# A minibinder against a Sphaerobacter GCN5-related N-acetyltransferase

Target sequence: MSSTDTGIAVAHEVIERHSFALLEATRIYHTVWPDPNTRYVDVVAMLNRHAGYPGFAGLLARESTGRAVAMAYGHTTCPGQWWHDRVEPELPPESAGWLDDCFVLVELAVLPEYRRRGIARGLLERLLRSRTEARAALSTQEDNEPALALYAALGWRPIAGPMRFAPAGTPFVILGRELQGSW

Starting binder, 70 residues in three helices: MKEVIKLFKRLYRLYKRIMKLKKEENPDEEELERAEDEFDETLEKIFEYYDKDPPEFLKHVDKLNSLMKQ

Predicted structure:
Amino acid sequence: MSSTDTGIAVAHEVIERHSFALLEATRIYHTVWPDPNTRYVDVVAMLNRHAGYPGFAGLLARESTGRAVAMAYGHTTCPGQWWHDRVEPELPPESAGWLDDCFVLVELAVLPEYRRRGIARGLLERLLRSRTEARAALSTQEDNEPALALYAALGWRPIAGPMRFAPAGTPFVILGRELQGSW
Amino acid sequence: MKEVIKLFKRLYRLYKRIMKLKKEENPDEEELERAEDEFDETLEKIFEYYDKDPPEFLKHVDKLNSLMKQ
Repeated sequence: MSSTDTGIAVAHEVIERHSFALLEATRIYHTVWPDPNTRYVDVVAMLNRHAGYPGFAGLLARESTGRAVAMAYGHTTCPGQWWHDRVEPELPPESAGWLDDCFVLVELAVLPEYRRRGIARGLLERLLRSRTEARAALSTQEDNEPALALYAALGWRPIAGPMRFAPAGTPFVILGRELQGSW
Repeated sequence: MKEVIKLFKRLYRLYKRIMKLKKEENPDEEELERAEDEFDETLEKIFEYYDKDPPEFLKHVDKLNSLMKQ
């Protein structure tokens, strides 16, 4: 599928706790990240927990028939949160303080048949445009070439890593983007 | 199958009730909490179905979207 095809319009919908959008976000996550050890109820519990964090923001993308095909969300990252506390010690001196006043993009997922149509770019751009934090951050597997290419095109750069969240786990790179003056 | 569709309809009605209560100047806090708890319970029941039979979830998404357009 060519990334230049403009035949698909999407509408954005806010993800909130106790909303129908949460059900569809759960479906999309589970479809994109299948894990035989993870049940739908585990996914919705995770999403509900994240939706309670300070600064939470989430969006669905719906194609013209109303079907939800993509989702993204994040929140202000703070000391005491698992991701924050694992990443902060790994910041090199040139990235010291990056996680102060920082929005972490936790999930960005597009159903396979809707990829390469600008949907992920649109979700991310709109999500970040609403933010008041000075910086944003994310982690992604170092071998996830499509995600790395997307983030590089949107101005994200390495700020730490590679690092592992578990001793035998897959290496991740930590990417950051300044949110001031560039949107 | 029919039971899952009833759960989706209930979820939609609870959502509309929650939104109405949140818009009120002086919402009944106990009723809002109850509706939110019922929403969470209903959502859990829906996903228990899909944990048992994941392919059925996709069949019901189109029905859900149709109900939301009414």

The target site spans a loop (R17, H18, S19), a helix (F20, L22, L23, E24, R27), and a second loop and helix (R39, Y40, V41, V44, N48), plus strand residues E13 and R62. All structures and binding effects here are model predictions, not experimental findings.

## The binder's three helices

The first step is F8L/M19R/D51M/K69L. The starting binder has no reliable pose, so its contacts are unknown. The edits hurt predicted binding, and the pose remains unresolved.

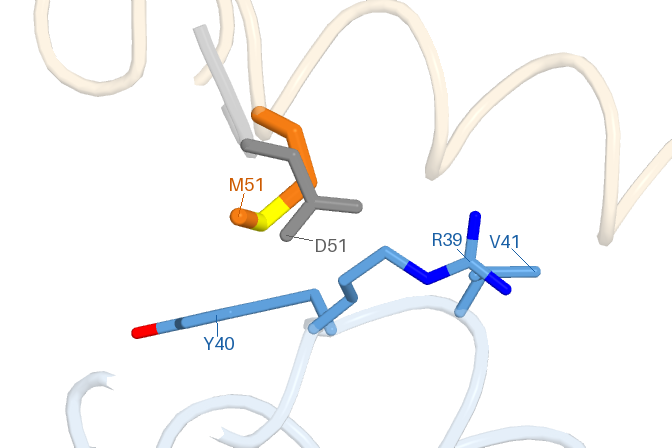
D51M near target R39, Y40 and V41, with the old side chain gray, the new one orange and target residues blue. Dashes in these pictures mark polar contacts in a single prediction; the discussion ignores those that don't recur across predictions.

The starting binder is next changed by D51F alone, in helix 2. Predicted binding is impaired, with no dependable pose to explain why.

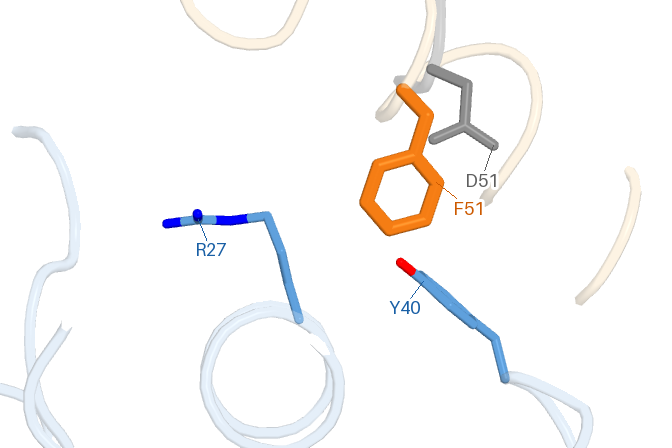
D51F near target R27 and Y40, designs superposed.

With E36W/D51E/L64Y/N65S, in helices 2 and 3, predicted affinity falls. The binder's placement is still uncertain.

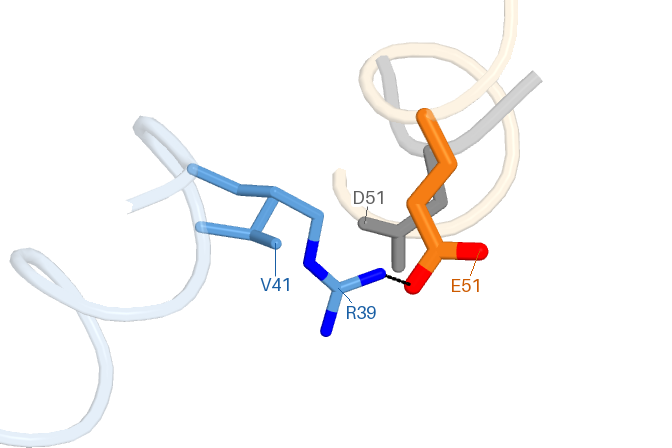
D51E near target R39 and V41, designs superposed.

M19R/D40Y/V61F/K69M touches all three helices. It classes as affinity-reducing in the model, again without interpretable contacts.

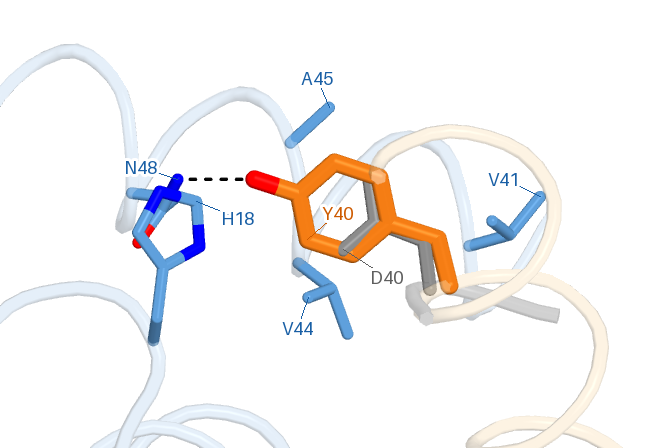
D40Y near target H18, V41, V44, A45 and N48, designs superposed.

Consider Y50T/L58F/L64Y/K69R, also made on the starting binder. It helps predicted binding greatly and becomes the current lead, with a defined pose. T50 hydrogen-bonds to target Y40, F58 packs against target R27, and Y64 against target F20. R69 sits near the like-charged target R62. The new rings plausibly supply useful packing surface, but no edit can be credited separately.

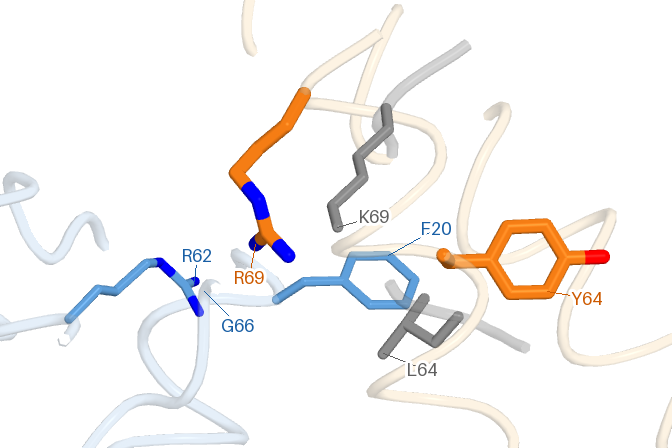
K69R and L64Y near target F20, R62 and G66, designs superposed.

## Around target H18, L23 and Y40

The current lead is changed by I18V, in helix 1, where isoleucine only grazes target H18. Predicted binding is severely impaired. Valine still grazes it, but T50 loses its hydrogen bonds to target Y40 and D51 its salt bridge to target R39, while binder D40 gains one to target R17. The smaller side chain may disturb the helix bundle.

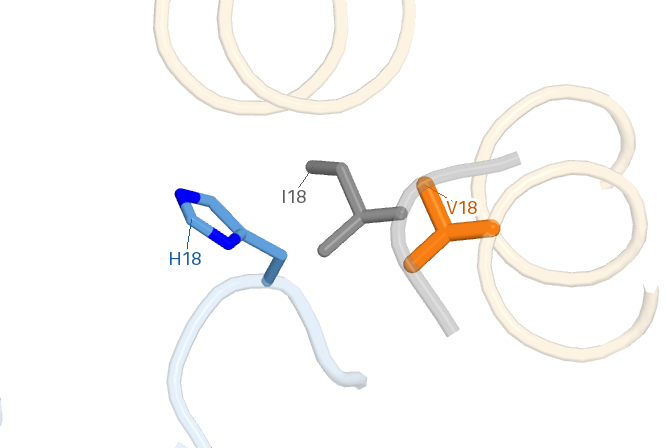
I18V beside target H18.

T50V/D51N/F58D/R69Y replaces residues that meet target Y40, R39, R27 and R62, respectively. Predicted affinity stays about where it was, and the lead is unchanged. The pose is different: V50 packs on target V44 and A45, N51 hydrogen-bonds to target H18, and D58 pairs with target R49. Y69 nestles among target H50, W82, W83, V104 and V106, hydrogen-bonding to H75 and S139. These contacts seem to compensate for the old ones.

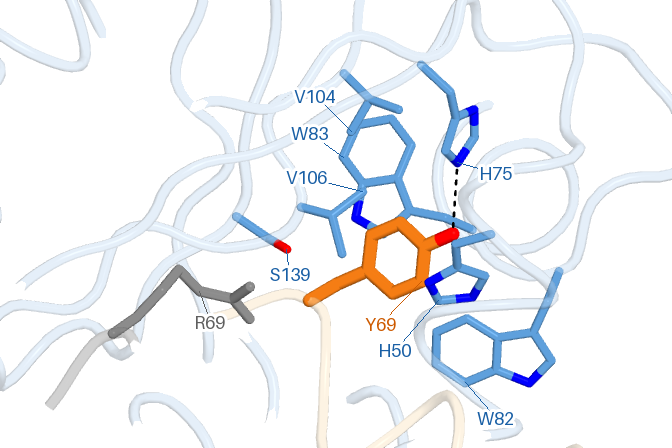
R69Y among target H50, H75, W82, W83, V104, V106 and S139, designs superposed.

V61H alters a helix 3 valine resting on target L23. The model classes it as strongly affinity-reducing, and no reliable pose survives. A larger, polar ring probably fits poorly against leucine.

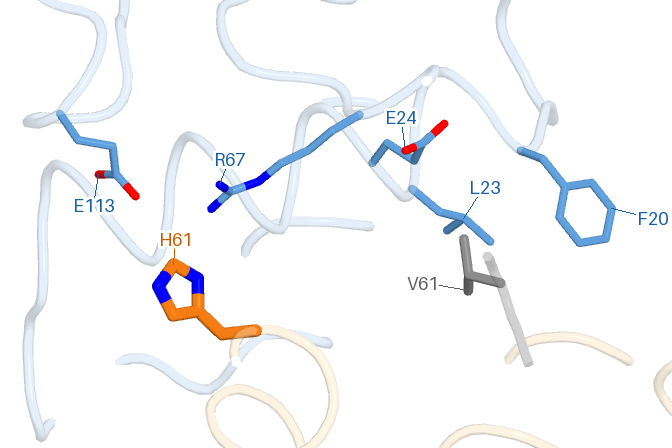
V61H near target F20, L23, E24, R67 and E113, designs superposed.

Take T50L, at the helix 2 threonine that hydrogen-bonds to target Y40. It hurts predicted binding. Leucine finds no lasting contact, and the links from D51 to target R39 and F57 to target Y40 disappear. In this pose, a small hydrogen-bonding side chain appears to suit the edge of the target loop.

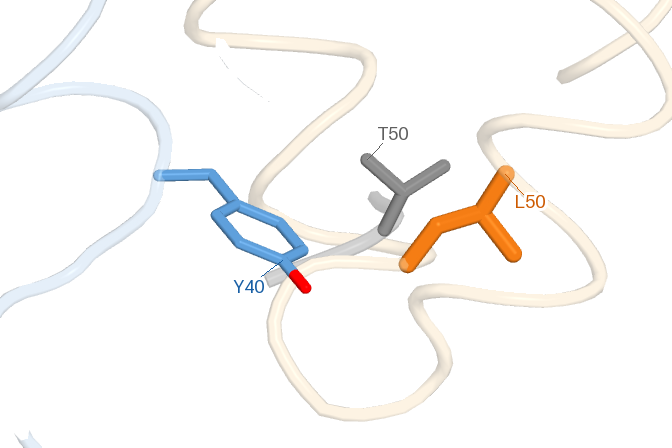
T50L beside target Y40.

The next edit is F57M, at a helix 3 ring packed against target L23 and Y40. What follows is a large predicted impairment. Methionine holds neither contact, and the polar links from T50 and D51 go too. The rigid, nonpolar ring probably braces this corner.

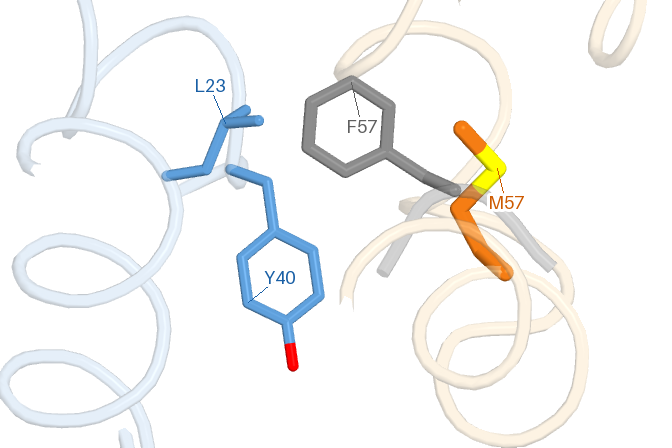
F57M near target L23 and Y40.

## Target H18 to F20 and neighboring contacts

In helix 2, F39 lies against target H18 and S19. With F39Q, predicted affinity falls. Glutamine makes no consistent contact and the pose shifts, taking L11 and Y15 off target F20 while L43 moves onto it. An aromatic ring here may help position the binder.

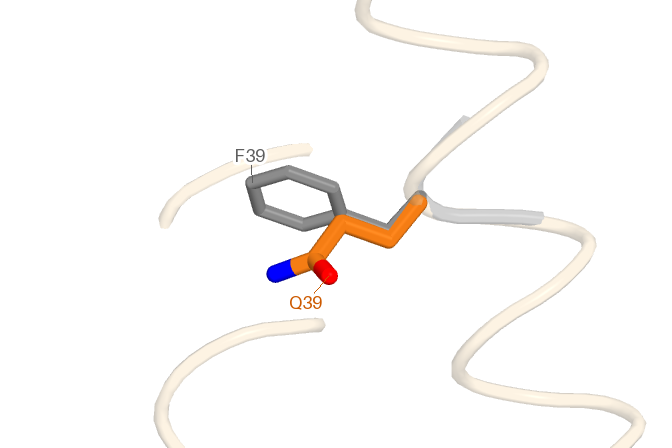
Close-up of F39Q, designs superposed, with no target residue near enough to draw.

E36F replaces a helix 2 glutamate that packs on target H18. It is predicted to be strongly affinity-reducing. Phenylalanine keeps that contact, but the T50 hydrogen bonds and D51 salt bridge vanish. The local packing does not explain this distant loss.

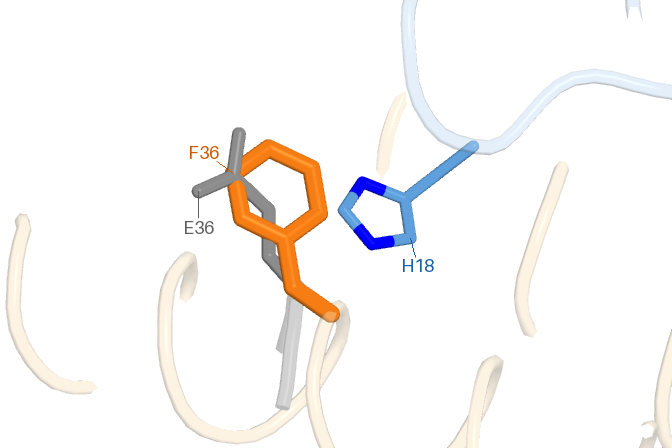
E36F beside target H18.

Now consider Y15A/D40E/F57R/R69K. Binder Y15 covers target S19 and F20, D40 hydrogen-bonds to target H18, F57 spans target L23 and Y40, and R69 neighbors target R62. The set badly hurts predicted binding and leaves the pose undefined. Removing two packing rings is a plausible cause, though the edits cannot be separated.

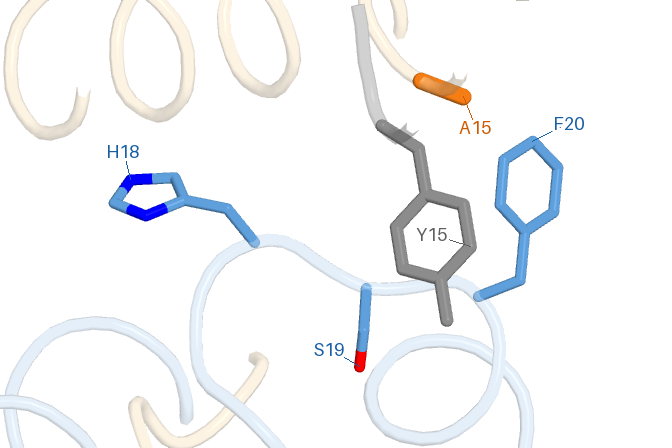
Y15A near target H18, S19 and F20, designs superposed.

The lead is changed by E36M/F39N/F57Y/D62E. Binder E36 and F39 touch target H18, F57 touches target L23 and Y40, and D62 forms a salt bridge with target R27. Predicted binding is heavily impaired, and no trustworthy pose emerges. The earlier single edits make positions 36, 39 and 57 all suspects.

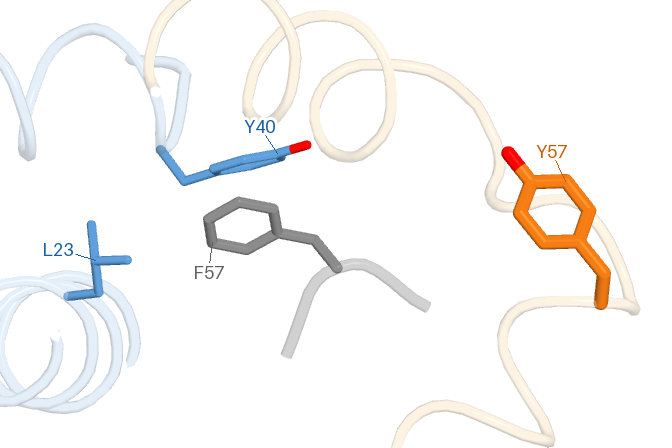
F57Y near target L23 and Y40, designs superposed.

L43, in helix 2, packs on target L23. With L43F, predicted affinity rises, and this becomes the current lead. The ring keeps L23 and also reaches target H18, S19 and F20. The pose shifts: binder D40 and E44 pack on target H18, with E44 adding a hydrogen bond, while Y15 and E36 lose their contacts. The broader side chain likely fills the junction of loop and helix better.

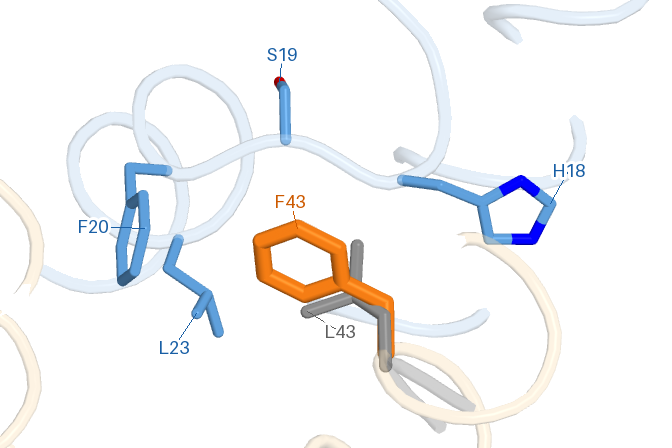
L43F against target H18, S19, F20 and L23, designs superposed.

## Helix 2 along the two target loops

D51P edits an aspartate that now packs on target R39, Y40 and V41 and hydrogen-bonds to the backbone of the latter two. The model classes it as strongly affinity-reducing. Proline retains only packing on target Y40, and T50 loses its bond to the target V41 backbone. Proline cannot stand in for the carboxylate and may also distort the helix end.

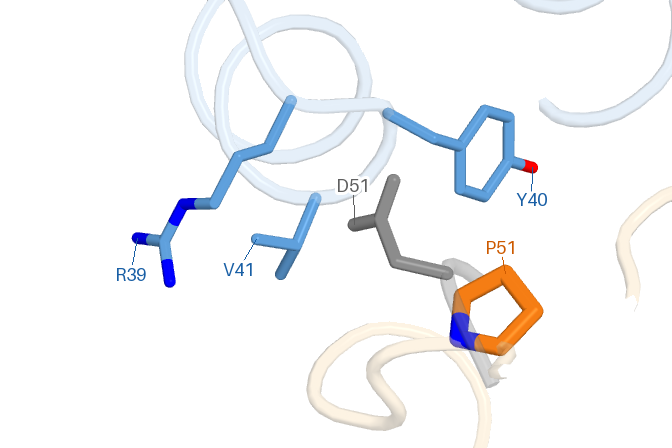
D51P beside target R39, Y40 and V41.

Take F39Y, at a ring that by now only brushes target H18. It helps predicted binding and becomes the current lead. Tyrosine touches just as lightly, so contacts do not explain the gain. Its hydroxyl may suit a partly exposed position while preserving the ring.

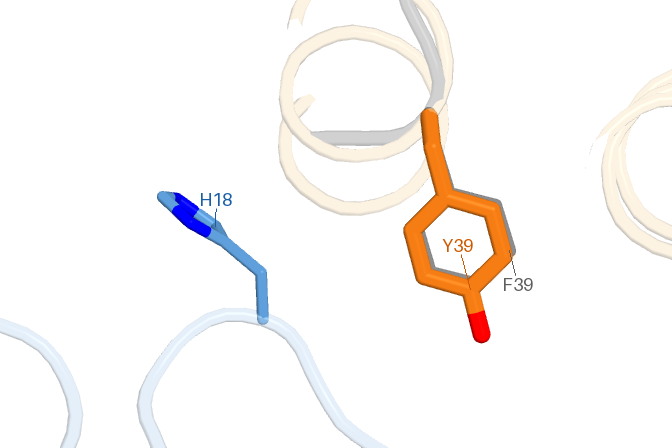
F39Y beside target H18.

The binder is changed by F47R, at a ring enclosed by target H18, L22, L23, V44 and N48. Predicted binding suffers a large impairment, and the pose is no longer reliable. Burying a charge among leucines and valine is probably costly.

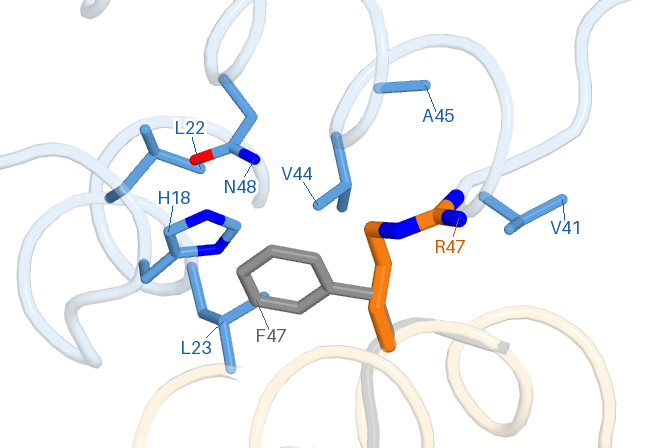
F47R among target H18, L22, L23, V41, V44, A45 and N48.

## What this target wants

The best design carries F39Y/L43F/Y50T/L58F/L64Y/K69R. Its predicted binding is far better than the start's, with a confidently modelled interface.

Final sequence: MKEVIKLFKRLYRLYKRIMKLKKEENPDEEELERAEDEYDETFEKIFEYTDKDPPEFFKHVDKYNSLMRQ

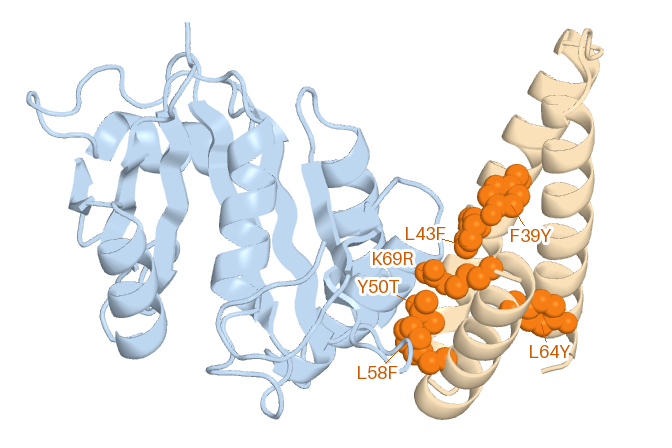
The final complex, with the target pale blue, the binder pale orange and side chains that differ from the start as orange spheres.

The predictions favor a nonpolar, largely aromatic face over target F20 and L23. Binder F43 bridges target H18 to L23, F47 fills the hollow by target L22 and V44, and F57, F58 and a compact V61 cover target L23. Binder F8, L11, Y64 and M68 surround target F20, though none was tested alone.

At the rim, they favor small hydrogen-bonding residues, T50 and D51, against the backbone of target Y40 and V41. The model also places hydrogen bonds from binder E44 to target H18 and N48, and salt bridges from binder D62 to target R27 and binder R69 to target E13. Binder position 39 does best with an aromatic ring, preferably tyrosine.

The predictions argue against charged or polar replacements at binder positions 47 and 61, losing the phenylalanine at 57, leucine at 50 and proline at 51. Peripheral positions also need care, since I18V and E36F each disrupt modelled contacts far from the edit.